# Nanobody edits against a bacterial DUF3781 domain-containing protein

The target was a bacterial protein containing a DUF3781 domain.

Target sequence: MNKQIDIEHIKANLLKNICYTELVYGRINKKLGLQLSNKVIEKMLYTVIDKTSIEHFVKRGKNIYIHNEEDNIRITINIYTLRVITVDVLSKSKPIY

Starting nanobody: QVQLVETGGGLVQAGGSLRLSCAASGSISSLYTMGWFRQAPGKEREFVATIWLSDGTTYYADSVKGRFTISRDNGKNMVYLQMHSLKPEDTAIYYCAAKRGVLLRKAGDADYWGQGTQVTVSS

Predicted starting complex, target first:
Amino acid sequence: MNKQIDIEHIKANLLKNICYTELVYGRINKKLGLQLSNKVIEKMLYTVIDKTSIEHFVKRGKNIYIHNEEDNIRITINIYTLRVITVDVLSKSKPIY
Amino acid sequence: QVQLVETGGGLVQAGGSLRLSCAASGSISSLYTMGWFRQAPGKEREFVATIWLSDGTTYYADSVKGRFTISRDNGKNMVYLQMHSLKPEDTAIYYCAAKRGVLLRKAGDADYWGQGTQVTVSS
């Protein structure tokens, strides 16, 4: 319960205050194989974070990892600076029967 | 649970125009993204255009930029592909695709597909 409330506060803070360095936009495009503008990238990541349930947020050290199954990506953000560090494509998994 | 039905395909002369429509039905409130893919004979299904249903943000394959326009209606259950300056290389089966997530750039990204509609561009 307290851990869940902490993650709820982190998510709310991210949606309000997430920030980007100029370098990270190129990294995101490269990692995802895209050529999106900076504003589209920001809108994309905002939407993914907003739609991802807190059960899929993993706080580890100074980072929060947001695992979105719908888009098969992980967003890594520093919880103190609220800067996006990277985005990674998750490995495809076979369905569990 | 989501059905997609494409219409508007046909035969057109090079340099001509054509408009494709995709009607979504069923559990459509879960959809975030719709788009168009195409598949020419002997080739893999390739990305054409994507639109986010919430705000109309679009992005296109380089091969169709400036010639094709994806759009949506206010009800978010209809998506269109307006094609101008058509070339014989645009000949393909065009598929409507839909997804609950935001990324729709590869065939593997799609959650739902339509049956496809044939576009043939004669020289």

The site comprised helical target residues L32, V40, K43, M44, T47, V48 and K51, loop residues G33, L34, L36, E70 and D71, and strand residue I73. Numbering runs sequentially along each chain, rather than by an antibody scheme. All structures and outcomes were computed, not measured, and may not reflect real binding. Every edit was in the nanobody, and each mutant was made from and compared with the best design so far.

Mutant 1. G101D was strongly disfavored by the calculation. The CDR3 glycine had only grazed target E70 and D71, and the mutant could not be placed reliably. The loop may need glycine's small size or flexibility, and a carboxylate beside two acids could have added repulsion.

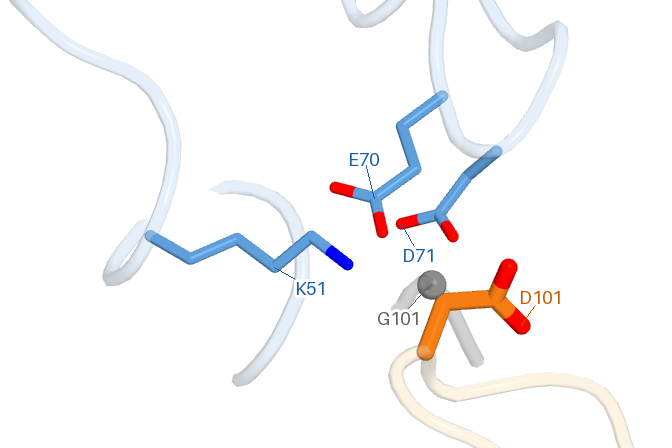
G101D near target K51, E70 and D71, with the old side chain gray, the new one orange and target residues blue. The close-ups each come from a single predicted structure, whose polar contacts are dashed; only those that persist from model to model count as bonds in the text.

Mutant 2. V102E gave much lower predicted affinity. The CDR3 valine had rested against target M44, T47 and V48, with a backbone hydrogen bond to D71. No dependable pose emerged for glutamate, whose charge probably suited this largely nonpolar patch poorly.

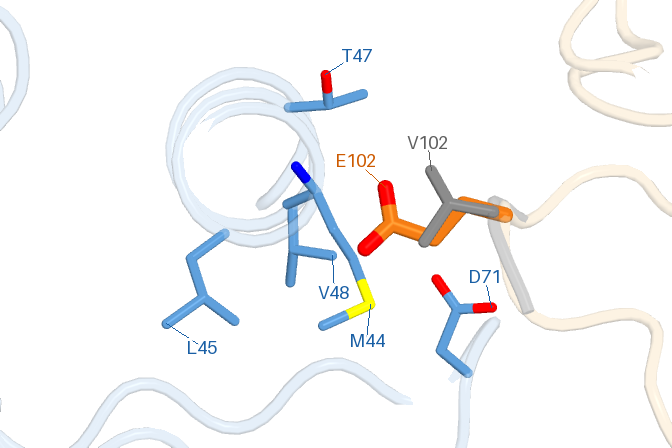
V102E laid onto the earlier pose, with target M44, T47, V48 and D71.

Mutant 3. L103Y/R105L, both in CDR3, lowered predicted affinity. Tyrosine kept the leucine's contacts with target M44 and D71 and added L32 and I73. Leucine at 105 reached target L36 and M44 as well as L34. These broader contacts did not explain the decline, and neither edit could be blamed individually.

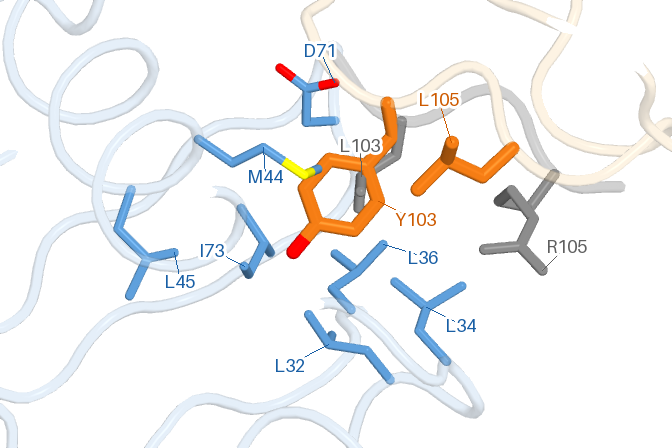
L103Y/R105L with target L32, L34, L36, M44, D71 and I73.

Mutant 4. With G101Y, predicted affinity fell sharply. As with aspartate, the slight contact with target E70 and D71 gave way to an unresolved pose. Because tyrosine is uncharged, size or backbone geometry seemed a likelier shared cause than charge.

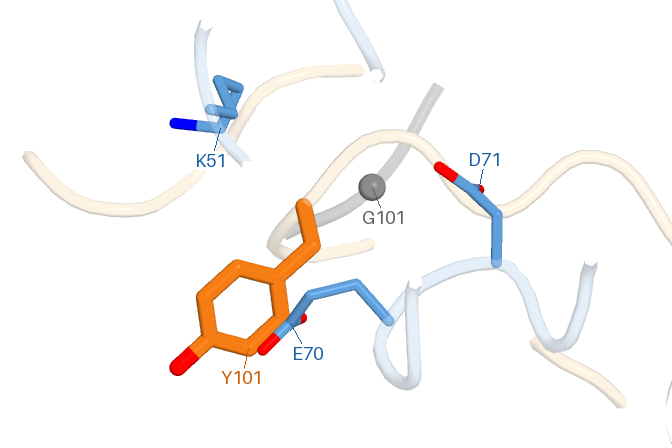
G101Y laid onto the earlier pose, with target K51, E70 and D71.

Mutant 5. The calculation disfavored R105P. Proline touched target L34, as arginine had, and binder L103 gained contact with target I73. No lost contact accounted for the result, although proline may have constrained the CDR3 backbone unfavorably.

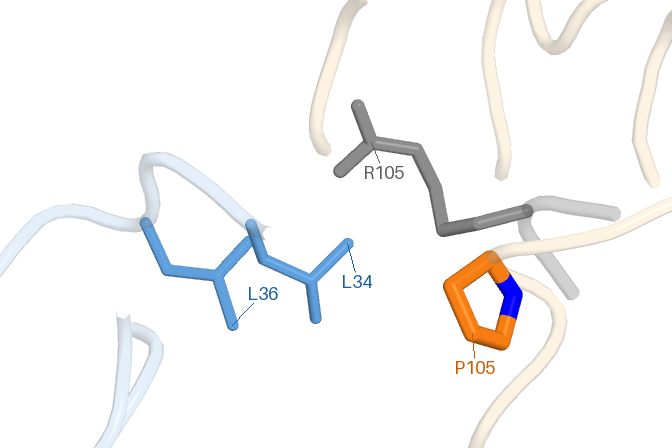
R105P with target L34 and L36.

Mutant 6. R105F raised predicted affinity. Arginine had lain against target L34 alone, whereas phenylalanine covered both L34 and L36. An aromatic ring plausibly suited these two leucines better than a flexible, charged side chain. This became the best design so far.

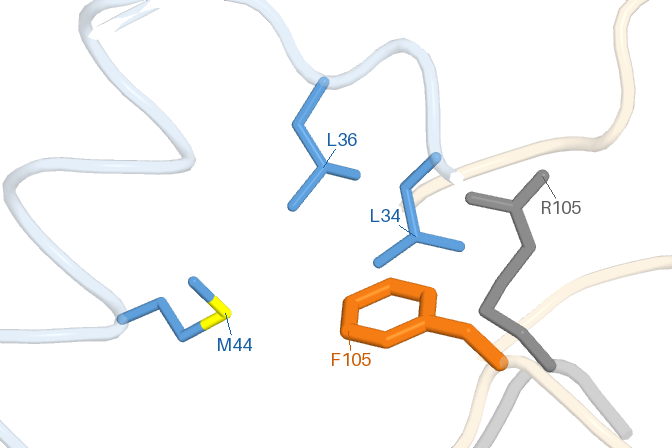
R105F with target L34, L36 and M44.

Mutant 7. D111E left predicted affinity about the same. Neither acid held a steady target contact from this CDR3 position. Binder K99 gained a salt bridge to target D71 but lost its packing there and a hydrogen bond to the E70 backbone, changes that may have offset each other. The edit was not kept.

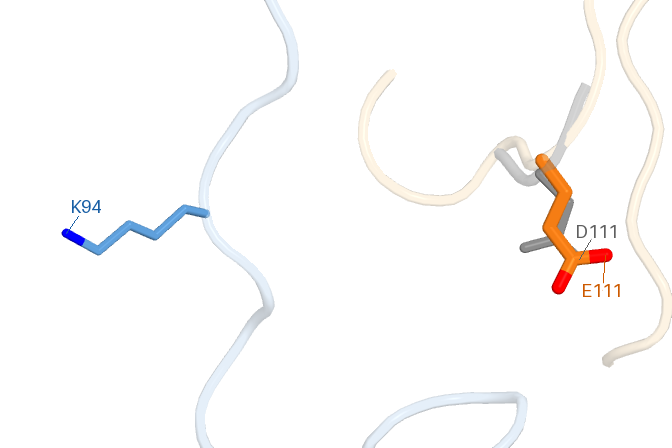
D111E with target K94.

Mutant 8. G108L was neither favored nor disfavored by the calculation. The CDR3 glycine had no persistent target contact, and leucine only brushed target K94, probably burying too little surface to matter. Glycine was retained.

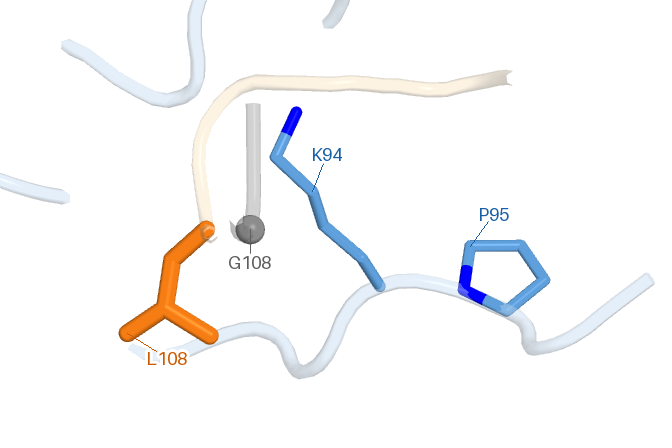
G108L with target K94 and P95.

Mutant 9. Predicted affinity was far lower for L31S. Neither residue steadily touched the target from this CDR1 position, yet the pose shifted. Binder Y32 lost target T47 and K51, and binder K99 no longer lay against target D71. The leucine may have supported the binding loops from within the nanobody.

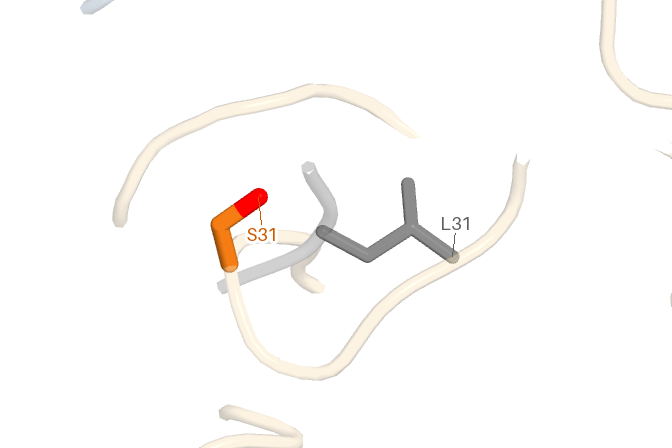
L31S, with no target residue close enough to be drawn.

Mutant 10. R100P was heavily disfavored by the calculation. In the best design so far, this CDR3 arginine only skimmed target K51 and E70, and proline skimmed E70 and D71. Binder K99 gained a salt bridge to target D71, but binder Y32 lost target T47 and K51, and binder T57 lost its hydrogen bond to target K43. These remote losses suggested that proline distorted the loop and unsettled the wider interface.

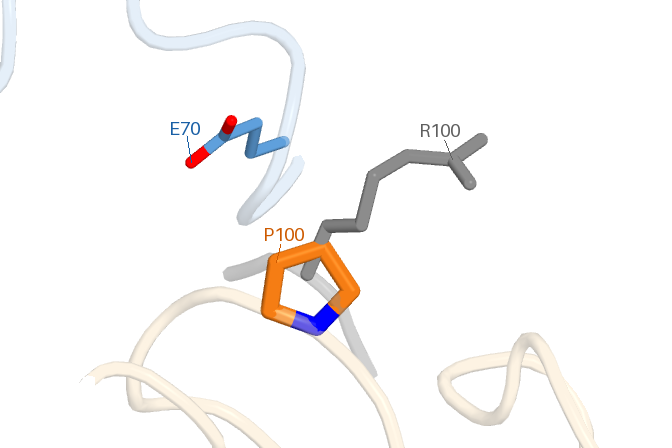
R100P with target E70.

Mutant 11. G101L caused a large drop in predicted affinity. Unlike glycine, leucine pressed against target K51, E70 and D71. Binder R100 gained packing and a salt bridge with target E70, but binder D111 came close to that same acid, and binder V102 lost target K51. Acidic, aromatic and aliphatic replacements had now all fared badly, suggesting that the loop needed glycine's compactness or backbone freedom.

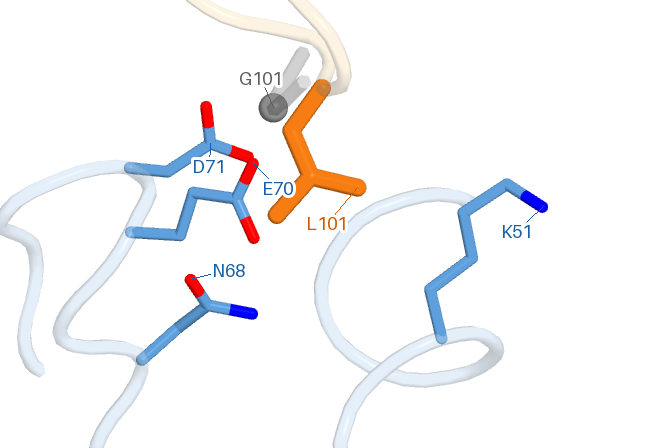
G101L with target K51, N68, E70 and D71.

Mutant 12. L103I was favored by the calculation. Isoleucine kept the contacts with target M44 and D71, including the backbone hydrogen bond, and exchanged I73 for V48. Binder Y59 moved from target L36 to V40, while binder R100 and K106 gained packing against target E70 and L34, respectively. Branching nearer the backbone may have seated CDR3 better against the helix. The edit joined R105F in the best design so far.

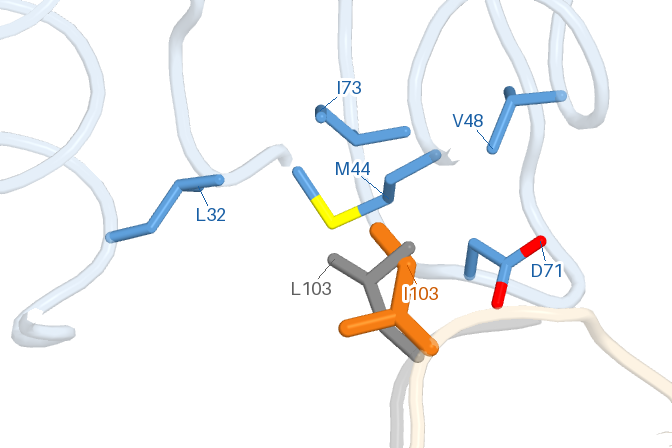
L103I with target L32, M44, V48, D71 and I73.

Mutant 13. K99R/I103R, both in CDR3, sharply reduced predicted affinity. Lysine at 99 had simply rested on target D71; arginine added a salt bridge there and hydrogen bonds to N72 and the E70 and D71 backbone. Arginine at 103 gained target L32 and another hydrogen bond to D71 but lost V48, as did binder V102. Binder Y59 regained target L36. The polar gains may not have repaid the loss of nonpolar packing, though the two edits were not separated.

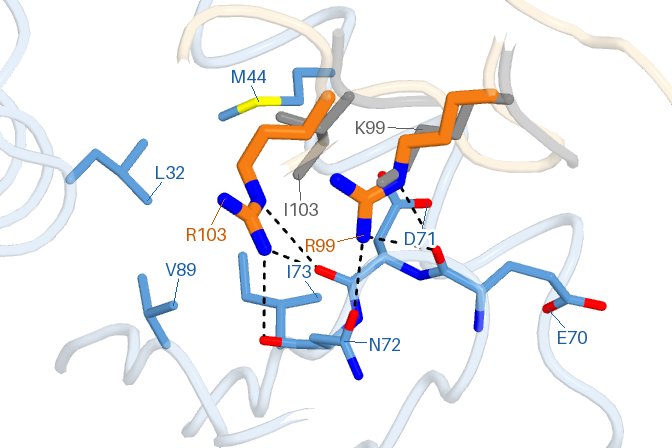
K99R/I103R with target L32, M44, E70, D71 and N72.

Mutant 14. Predicted affinity was essentially unchanged by R100H. Arginine by now lay against target E70 and formed a salt bridge with it, whereas histidine made only glancing contact with K51 and E70. The salt bridge therefore appeared dispensable. The edit was not carried forward.

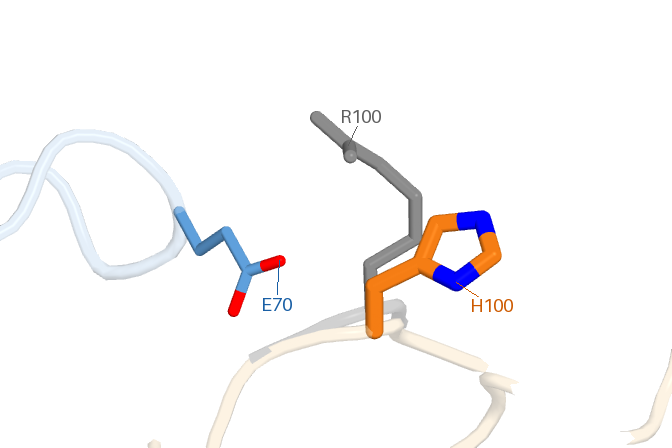
R100H with target E70.

Mutant 15. Y59F/R100K had higher predicted affinity. In CDR2, phenylalanine kept the tyrosine's contact with target V40 and added K43. Lysine at 100 stayed against target E70 without the salt bridge. Removing the hydroxyl may have let the ring settle against the helix, but neither edit was tested alone. Both entered the best design so far.

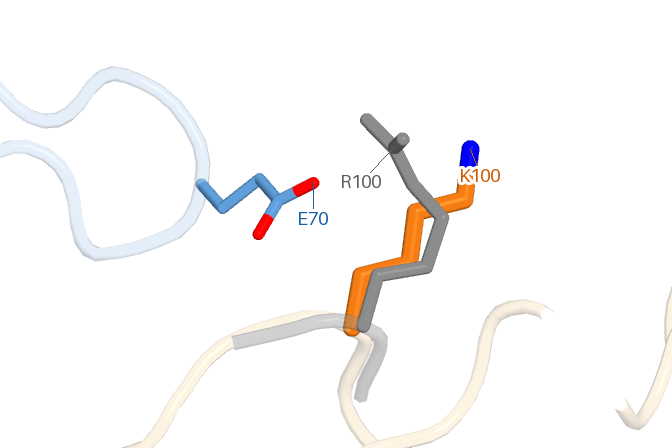
R100K with target E70.

Mutant 16. Y32R was disfavored by the calculation. The CDR1 tyrosine had lain across target T47 and K51. Arginine formed a salt bridge with E70 but lost T47 and brought its positive charge close to K51. Binder T57 gained packing against target K43, while binder V102 lost target V48. Repulsion and lost packing probably outweighed the new ion pair, and tyrosine was retained.

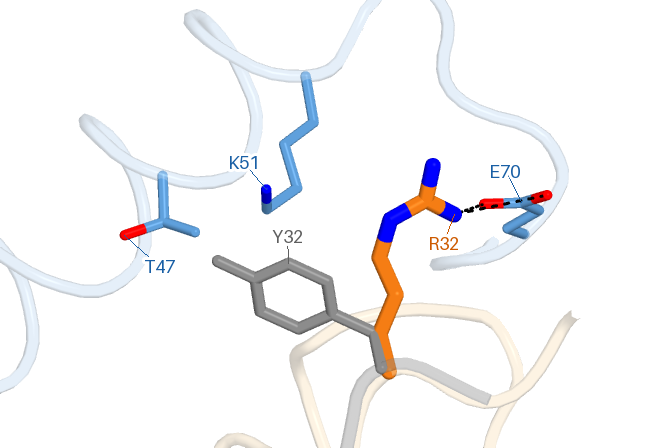
Y32R with target T47, K51 and E70.

The best design overall was mutant 15, carrying Y59F/R100K/L103I/R105F. Its predicted affinity was far higher than that of the starting nanobody, and its interface was modelled with confidence.

Final nanobody: QVQLVETGGGLVQAGGSLRLSCAASGSISSLYTMGWFRQAPGKEREFVATIWLSDGTTFYADSVKGRFTISRDNGKNMVYLQMHSLKPEDTAIYYCAAKKGVILFKAGDADYWGQGTQVTVSS

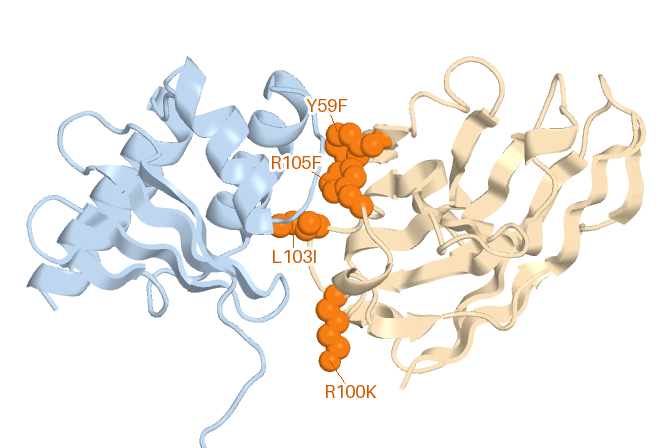
The final complex, with the target pale blue, the binder pale orange and side chains that differ from the start as orange spheres.

The predictions favored a well-fitted, largely nonpolar interface. Binder V102 and I103 supplied compact, branched side chains against target M44, T47 and V48, and both made backbone hydrogen bonds to target D71. An aromatic ring at binder 105 covered target L34, L36, V40 and M44, with binder K106 alongside at L34. Binder Y32, W52 and F59 laid further rings along the target helix from V40 to K51. Binder K99 and K100 rested against target D71 and E70 without needing salt bridges.

The predictions also favored keeping binder G101 and L31, despite their scant direct contact. They disfavored proline at binder 100 or 105, an acid at 102 and a positive charge at 32 beside target K51. Tyrosine and arginine at 103 were disfavored too, though only tested alongside other edits. Extra contacts or salt bridges alone did not ensure higher predicted affinity.